# Changing an antibody Fv against the archaeal UPF0145 protein AYL29_005720

Target sequence: MRNVIAVTSPGIPGYRVVEVLGIVTGSSVRTRGMGGRLMAGVEAMLGGRGEAYLMELEKARDEALRELLDKTARMGGNAVISVDFETTQILEGFVVVTVYGTAVKAVPE

Starting Fv: VH: QVQLVQSGAEVKKPGASVKVSCKASGYNITEYQMHWVRQAPGQGLEWMGYINAENGNTKYNEKFRGKATMTSDTSASTAYMELSSLRSDDTAVYYCARLVTVGVGYMYWGQGTTVTVSS VL: DIVMTQSPSTLSASVGDRVTITCKASQDIYNYLAWYQQKPGKAPKLLISDATNLASGVPSRFSGSGSGTEFTLTISSLQPDDFATYFCQQLVSSPYTFGQGTKLEIK

Modelled complex:
């Protein structure tokens, strides 16, 4: 089975794009509710530096990226090029991490 | 359990149009492209194109550009293919199909819709 | 467009025979190849994905081999249910063309 490769560059060295499948996105929504608020409170009591929030953002990025890769595979693609992340705070207590890129089929040159 | 159920057979006159439907169940149609394949009587299989139901993006075999129009209705979990300006050589069975989860190949197929264009 | 050429076009065989069907691509398609079985009046059924991977629910007597431009579908011991038409398809680049088909008939 083929693994999907995601890169931030517009191409993959050693590979040629043979099919463009379209824009693909992945996203993860995090609430600052029970998990985020509680963890930040615990770190404040321990003199933390907001590491609970950074861990949640890392998890959100990983989840968004996995969704992007899964969608690309389901489109018949094996790579995503020009990948970029965007983190947006919307509404009270919600953080959205979005990843997007161009899903493609790529073959060795 | 993934299933693709197509609309029934159609008999049309030259110059008319027909819209074939493909209702998906057992998965969210926005997660996969829907492909269309035709088979003329006694002939092989011919790829026509696909639609991405999430965003409406299409890709057509150049031979069918202007002939076929692929659309979808996400709320009805249904993909459509409309054939315009029908000719006798448009007589065929039309299939919708969905890829395997990983890899290449169409794991799921509709039962086919026979379109007959009588001259 | 990538042309997929199957051989033979028609094959006569008996139950228990070992059968091979060949599919040639007009250019390198790597392993982006699928094999299908189709019986009269029915939709195609996926047998092999990615040139060699047996699809779920397909009997182990079916196997696929090859890469690049030449591919083979093998049925190790024919059963009565295997008399059908077989197609290959490349899925490396659009249009995703099929071979012309091989009709496997009972001898």
């Amino acid at each position: 089975m083929r693994n999907v490769i995601a890169v931030t560059s517009p191409g993959i060295p050693g590979y040629r794009v043979v099919e463009v499948l379209g824009i693909v996105t992945g996203s993860s929504v995090r609430t600052r509710g029970m998990g985020g608020r509680l963890m930040a409170g615990v770190e404040a009591m321990l003199g933390g530096r907001g590491e609970a929030y950074l861990m949640e953002l890392e998890k959100a990025r990983d989840e968004a990226l996995r969704e992007l890769l899964d969608k690309t595979a389901r489109m018949g693609g094996n790579a995503v090029i020009s990948v970029d992340f965007e983190t947006t705070q919307i509404l009270e207590g919600f953080v959205v991490v979005t990843v997007y890129g161009t899903a493609v089929k790529a073959v060795p040159e | 359990q993934v299933q693709l159920v197509q609309s029934g057979a159609e008999v049309k006159k030259p110059g008319a149009s027909v819209k074939v439907s493909c209702k998906a169940s057992g998965y969210n149609i926005t997660e996969y492209q829907m492909h269309w394949v035709r088979q003329a009587p006694g002939q092989g299989l011919e790829w026509m194109g696909y639609i991405n139901a999430e965003n409406g993006n299409t890709k057509y075999n150049e031979k069918f550009r202007g002939k076929a129009t692929m659309t979808s209705d996400t709320s009805a979990s249904t993909a459509y293919m409309e054939l315009s300006s029908l000719r006798s050589d448009d007589t065929a069975v039309y299939y919708c199909a969905r890829l395997v989860t990983v890899g290449v190949g169409y794991m799921y197929w509709g039962q086919g819709t026979t379109v007959t264009v009588s001259s | 467009d990538i042309v997929m050429t199957q051989s033979p076009s028609t094959l006569s065989a008996s139950v228990g025979d070992r059968v091979t069907i060949t599919c040639k691509a007009s250019q390198d398609i790597y392993n982006y190849l699928a094999w299908y079985q189709q019986k009269p009046g029915k939709a195609p059924k996926l047998l092999i994905s990615d040139a060699t991977n047996l699809a779920s629910g397909v009997p182990s007597r079916f196997s696929g081999s090859g890469s690049g431009t030449e591919f083979t579908l093998t049925i190790s011991s024919l059963q009565p249910d295997d008399f059908a038409t077989y197609f290959c398809q490349q899925l490396v680049s659009s249009p995703y063309t099929f071979g012309q088909g091989t009709k496997l008939e009972i001898k």

The site spans the target's strand residues Val18 to Ile23 and Lys105 to Pro108, a helix carrying Lys71, Arg74 and Met75, and the N-terminal Met1 and Arg2. At the start, the heavy chain covers the helix, the light chain meets Arg2 and the stretch from Lys105, and both reach Glu19.

Binder residues are always marked heavy or light, and unmarked residues belong to the target. Numbering is sequential along each chain. All structures and outcomes here are computed, with no experimental confirmation.

## Round 1: heavy Glu54Asp/Asn57Val and light Asn31Thr

One would expect this variant to bind far more weakly than the starting design. Heavy Glu54 forms a salt bridge with Lys71, which the shorter aspartate may struggle to reach. The variant has no reliable pose, so this remains an inference.

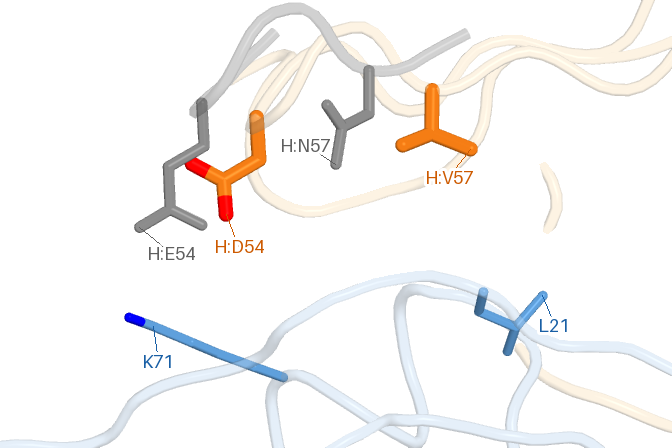
Heavy Glu54Asp/Asn57Val near Leu21 and Lys71, with old side chains gray, new ones orange and target residues blue. The close-ups each come from a single predicted structure, whose polar contacts are dashed; the text counts only contacts that most of the models share.

## Round 2: heavy Glu54Asp/Val102Asp and light Tyr96Lys

The predicted effect is much weaker binding. Light Tyr96 hydrogen-bonds to Glu19 and Lys105, and a lysine here could repel the latter. Heavy Val102 against Met1 and the bridge to Lys71 are also altered, and no dependable pose separates these effects. The starting design remains the current lead.

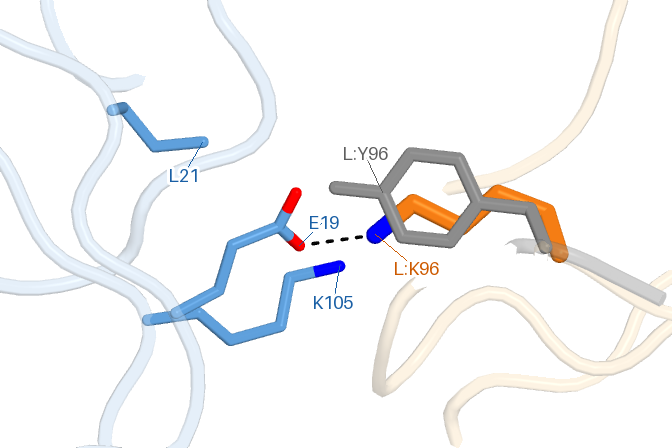
Light Tyr96Lys with Glu19, Leu21 and Lys105.

## Round 3: heavy Gly105Ala and light Asn31Thr

Adding these changes is expected to make binding tighter, and both are carried forward. Neither new residue keeps a steady hold on the target. Elsewhere, heavy Val104 settles against Gly76, while light Tyr96 loses its hydrogen bond to Lys105. The contacts do not clearly explain the gain.

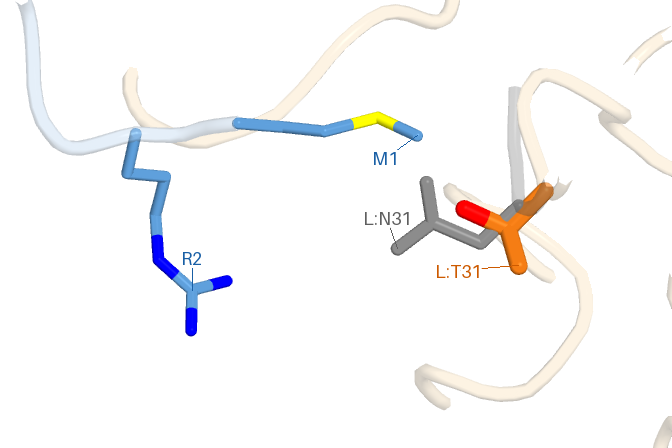
Light Asn31Thr with Met1 and Arg2.

## Round 4: heavy Leu99Gln/Gly103Leu and light Ser93Arg

With these changes, the binder is predicted to hold the target far less firmly than the current lead. Heavy position 99 trades nonpolar contact with Met75 for a hydrogen bond to the Arg74 backbone, and heavy Val104 leaves Gly76. Heavy Leu103 finds no lasting partner, while light Arg93 lies against Val18 as serine does. Lost packing may outweigh the new bond.

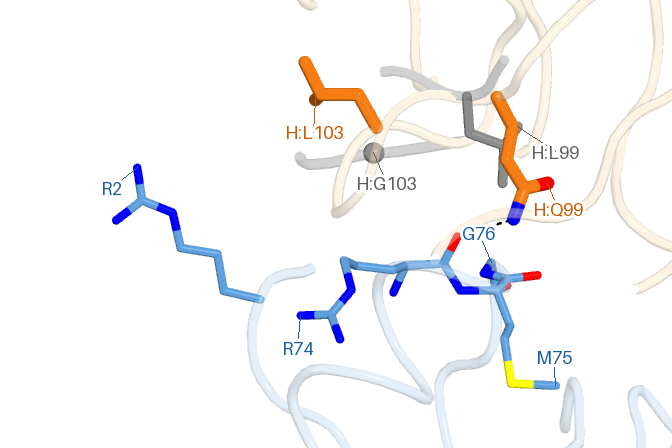
Heavy Leu99Gln/Gly103Leu with Arg2, Arg74, Met75 and Gly76.

## Round 5: heavy Glu31Ala/Leu99Ile and light Ser93Phe

Once these changes are made, the binder is expected to bind much more loosely. In the current lead, heavy Glu31 meets Arg74, heavy Leu99 meets Met75 and light Ser93 meets Val18. The new shapes may fit these surfaces poorly, but the variant cannot be placed with confidence.

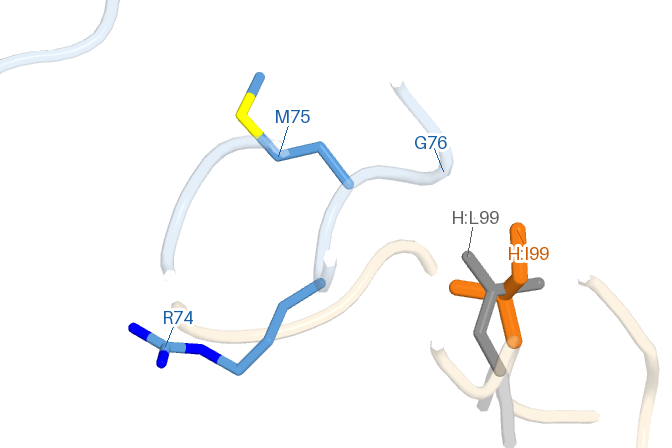
Heavy Leu99Ile with Arg74, Met75 and Gly76.

## Round 6: heavy Val104Asp and light Thr31Asn/Leu91Thr

The prediction is that binding stays about the same, so the current lead stands. Heavy Asp104 exchanges contact with Gly76 for salt bridges to Arg2 and Lys105. Light Thr91 keeps the backbone hydrogen bond to Lys105, but light Tyr96 loses its bond to Glu19. That loss, or the cost of stripping water from charges, may offset the new bridges.

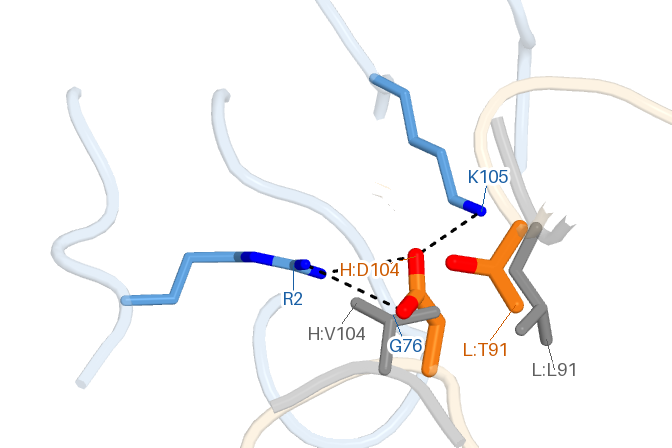
Heavy Val104Asp and light Leu91Thr with Arg2, Gly76 and Lys105.

## Round 7: heavy Gly103Asp and light Thr31Ser/Tyr32Asp

One would expect this variant to bind far more weakly than the current lead. Light Tyr32 rests against Lys105, and aspartate offers a complementary charge but none of the ring's broad surface. Without a trustworthy pose, the missing ring is only a possible cause.

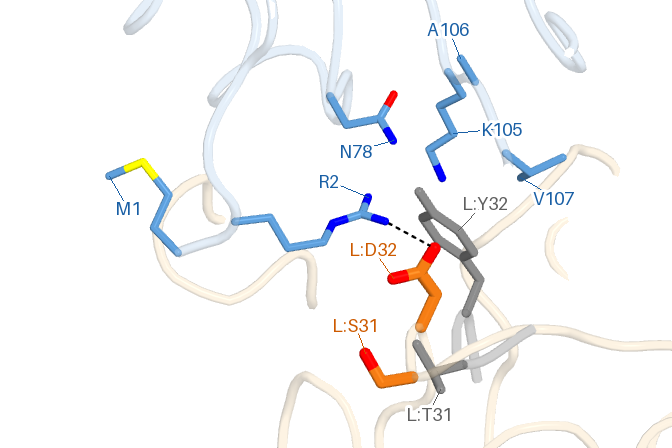
Light Thr31Ser/Tyr32Asp with Arg2, Asn78, Lys105 and Val107.

## Round 8: heavy Tyr32Asp/Leu99Asn and light Tyr30His/Tyr96Glu

The expected effect is that binding gets much weaker, and no reliable pose emerges. The changes disturb heavy Tyr32 on Arg74, heavy Leu99 on Met75 and light Tyr30 on Val107 and Pro108. Light Glu96 would also put a negative charge near Glu19, where tyrosine supplies a hydrogen bond.

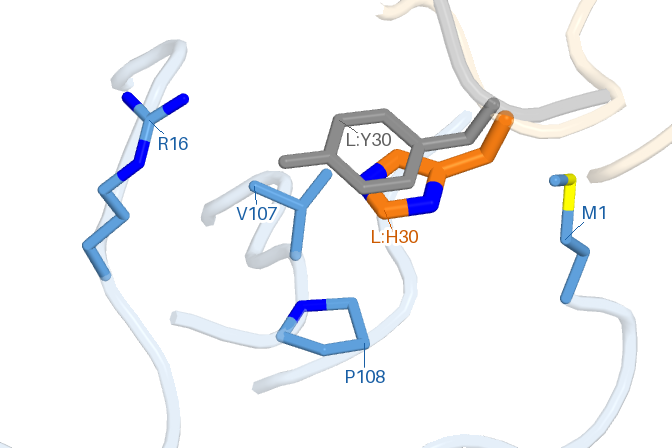
Light Tyr30His, laid onto the earlier design's pose, with Val107 and Pro108.

## Round 9: heavy Asn57Val/Val102Asp/Met107Leu and light Ser93Thr

Adding this set is predicted to tighten binding, and the variant becomes the current lead. Heavy Val102 has no steady contact by this stage, whereas heavy Asp102 lies against Met1 and Arg2 and hydrogen-bonds to the backbones of Arg2 and Ala73. Light position 93 goes from resting on Val18 to hydrogen-bonding with its backbone and with Glu19. Heavy Val57 only grazes Leu21, and heavy Leu107 has no steady partner.

Nearby, heavy Gln33 bonds to the Met75 backbone and light Thr31 to Arg2, while heavy Leu99 and Val104 lose their packing. The richer polar network plausibly helps, though no single change can take the credit. Heavy Val102Asp also appears in the unfavorable round 2, so its company seems to matter.

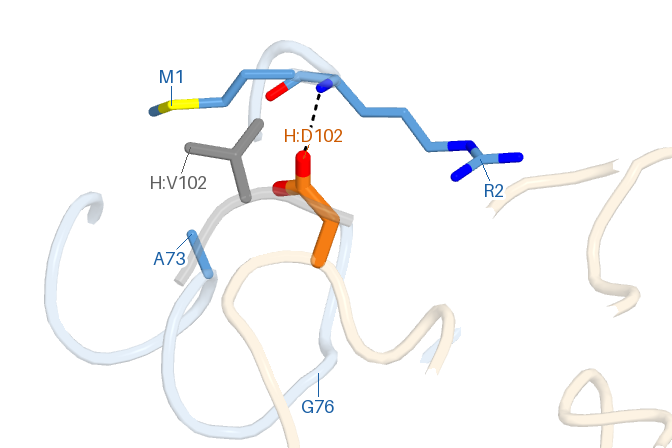
Heavy Val102Asp with Met1, Arg2 and Ala73, the old binder laid onto the new pose.

## Round 10: heavy Tyr32Gln/Asn52Val and light Val92Glu

With these changes, the modelled binder holds the target far less firmly. Heavy Tyr32 gives up the ring that lies on Arg74. Heavy Asn52 and light Val92 make only glancing contacts, but light Glu92 would bring a charge near Val18, Val107 and the acidic Glu19. The pose is too uncertain to tell which matters.

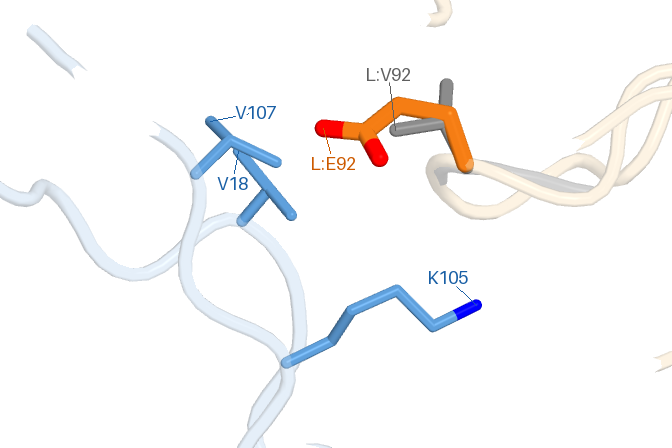
Light Val92Glu, laid onto the earlier design's pose, with Val18, Lys105 and Val107.

## Round 11: heavy Tyr32Asn/Asp102Gly and light Tyr30Phe

Once these changes are in place, predicted binding is much looser, with no dependable pose. They remove the heavy Tyr32 ring from Arg74 and the heavy Asp102 side chain from Met1 and Arg2. Light Phe30 also lacks the hydroxyl that presumably bonds to the Pro108 backbone. Any of these losses could contribute.

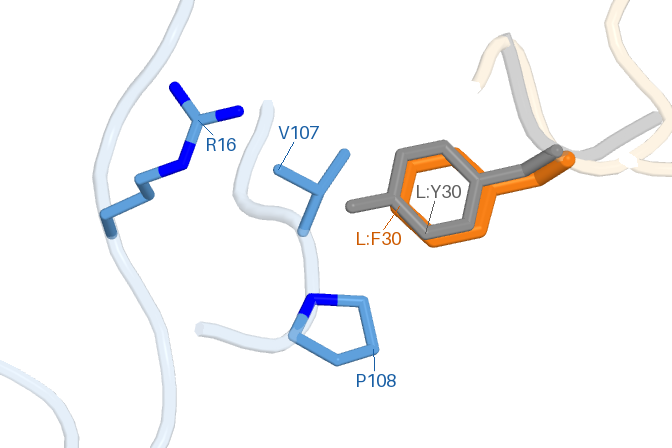
Light Tyr30Phe, laid onto the earlier design's pose, with Arg16, Val107 and Pro108.

## Round 12: heavy Leu99Thr and light Tyr32Phe/Val92Ile

The prediction is that this set weakens binding. Light Phe32 stays against Arg2 but leaves Lys105, and heavy position 99 remains marginal. Light Ile92 gains contact with Val18 and a backbone hydrogen bond to Lys105. Despite this and other new bonds, heavy Gln33 and Asp102 lose their bonds to the Met75 and Arg2 backbones, and heavy Thr101 leaves Ala73, which may tip the balance.

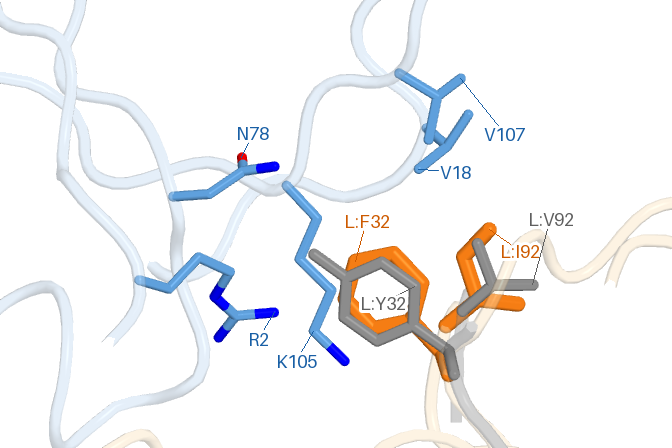
Light Tyr32Phe/Val92Ile with Arg2, Val18, Asn78 and Lys105.

## Round 13: heavy Glu54Asp/Thr101Ser and light Asn53Ser/Tyr96Lys

One would expect this variant to bind more weakly than the current lead. Heavy Asp54 loses the bridge to Lys71, consistent with its shorter reach. Light Lys96 pairs with Glu19 but sits near the like-charged Lys105, while heavy Lys59 and light Thr93 let go of Glu19. Heavy Ser101 only brushes the helix, and light position 53 stays unengaged. Disrupted charge pairing may outweigh the contacts gained by heavy Tyr50, Asn52 and Asn55.

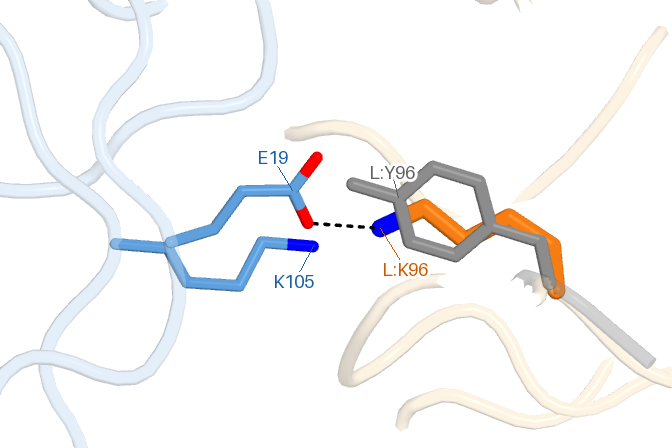
Light Tyr96Lys with Glu19 and Lys105.

## Round 14: heavy Gln33Pro/Thr58Ile/Thr101Ser

The predicted effect is stronger binding, and this set joins the current lead. Heavy Pro33 replaces a hydrogen bond to the Met75 backbone with nonpolar contact, which suits methionine. Heavy Ile58 has no steady contact, and heavy Ser101 touches Ala73 more lightly than threonine does.

Around them, heavy Glu54 nestles against Lys71, heavy Asn55 bonds to the Leu21 backbone and light Tyr32 to Asn78, while heavy Asp102 retains only Met1. The gain may come from this overall resettling.

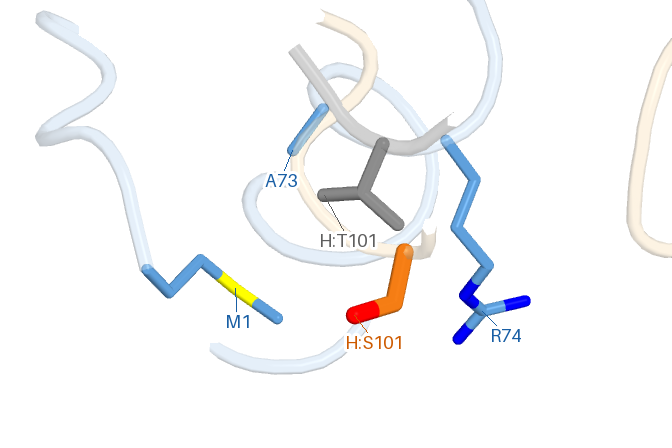
Heavy Thr101Ser with Met1, Ala73 and Arg74.

## Round 15: heavy Tyr50Glu/Asp102Leu and light Tyr32Lys/Ser94Asp

Adding these changes is expected to make binding far weaker. Light Ser94 hydrogen-bonds to Glu19 and heavy Tyr50 skims it, so acids at both positions invite repulsion. Light Lys32 would likewise face Arg2, and heavy Leu102 alters the residue against Met1. These are inferences, since the variant finds no reliable pose.

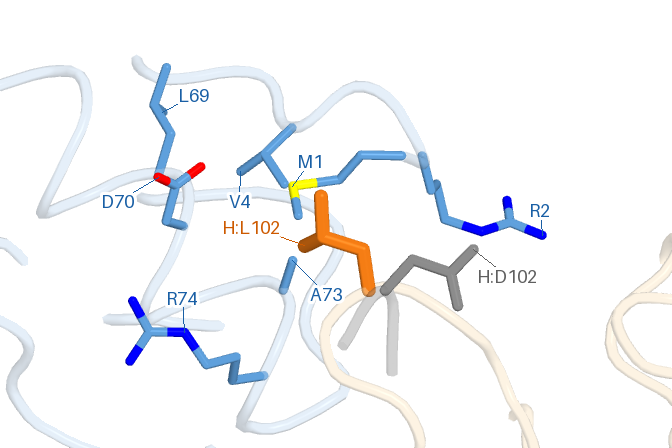
Heavy Asp102Leu, laid onto the earlier design's pose, with Met1, Arg2 and Ala73.

## Round 16: heavy Tyr32Arg and light Tyr30Phe/Tyr32Asp/Leu91Lys

With this set, the binder is computed to hold the target much less firmly. Heavy Arg32 still lies against Arg74, but now brings a like charge. Light Phe30 keeps its nonpolar contacts without the hydrogen bond to Pro108, and light Lys91 loses the backbone bond to Lys105. Light Asp32 abandons Arg2 and Asn78 for a salt bridge to Lys105, apparently too little compensation.

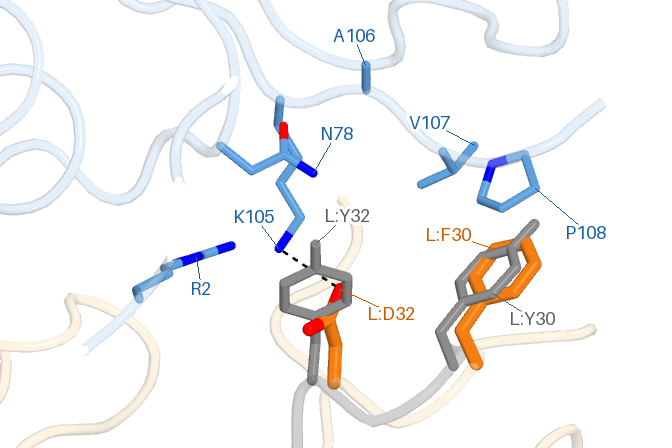
Light Tyr30Phe/Tyr32Asp with Arg2, Asn78, Lys105 and Pro108.

## Round 17: heavy Tyr32Gln/Pro33Tyr/Lys59Asn and light Tyr32Leu

Once these changes are made, the binder is expected to bind far more loosely. They remove the rings against Arg74 and Arg2, along with the heavy Lys59 charge that pairs with Glu19. Heavy Tyr33 may also crowd Met75, though no trustworthy pose confirms it.

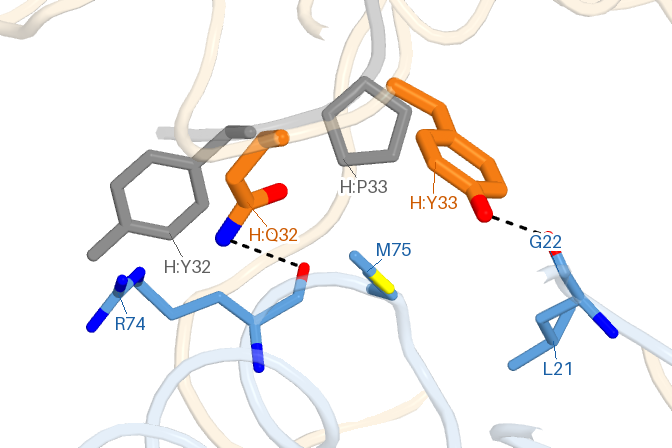
Heavy Tyr32Gln/Pro33Tyr with Leu21, Arg74 and Met75.

## The final design

The best design is that of round 14, predicted to bind far better than the start. It carries heavy Gln33Pro/Asn57Val/Thr58Ile/Thr101Ser/Val102Asp/Gly105Ala/Met107Leu and light Asn31Thr/Ser93Thr.

Final Fv: VH: QVQLVQSGAEVKKPGASVKVSCKASGYNITEYPMHWVRQAPGQGLEWMGYINAENGVIKYNEKFRGKATMTSDTSASTAYMELSSLRSDDTAVYYCARLVSDGVAYLYWGQGTTVTVSS VL: DIVMTQSPSTLSASVGDRVTITCKASQDIYTYLAWYQQKPGKAPKLLISDATNLASGVPSRFSGSGSGTEFTLTISSLQPDDFATYFCQQLVTSPYTFGQGTKLEIK

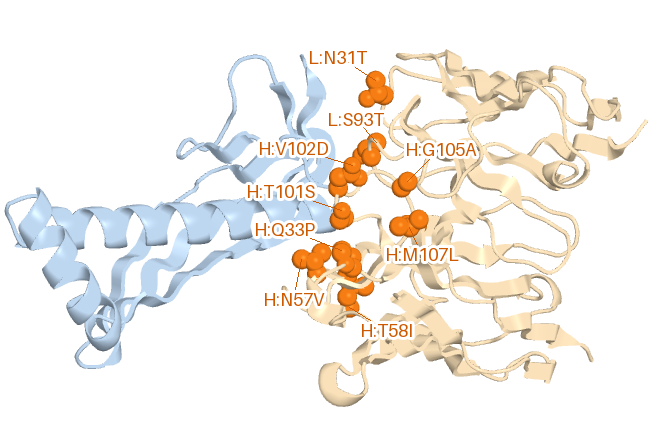
The final complex, with the target pale blue, the binder pale orange and side chains that differ from the start as orange spheres.

## What this target wants

Because every round combines changes, these preferences are inferred from patterns. The predictions favor keeping the interface tyrosines: heavy Tyr32 on Arg74, light Tyr30 on Val107 and Pro108, light Tyr32 at Arg2 and Asn78, and light Tyr96 at Glu19 and Lys105. Every variant replacing one of them fares worse.

The favored design pairs heavy Glu54, the longer acid, with Lys71, heavy Lys59 with Glu19, and light Asp50 with Arg2. Small hydroxyl residues at light 93 and 94 suit Val18 and Glu19. Heavy Asn55 bonds to the strand backbone, and the backbone of light 91 bonds to Lys105 with either leucine or threonine. Compact heavy Pro33 suits Met75, while heavy Asp102, Gly103 and Val104 fit against Met1, Ala73 and Arg2 respectively.

The predictions disfavor acids beside Glu19, positive charges beside Arg2, Arg74 or Lys105, and giving up established packing for an extra salt bridge or hydrogen bond.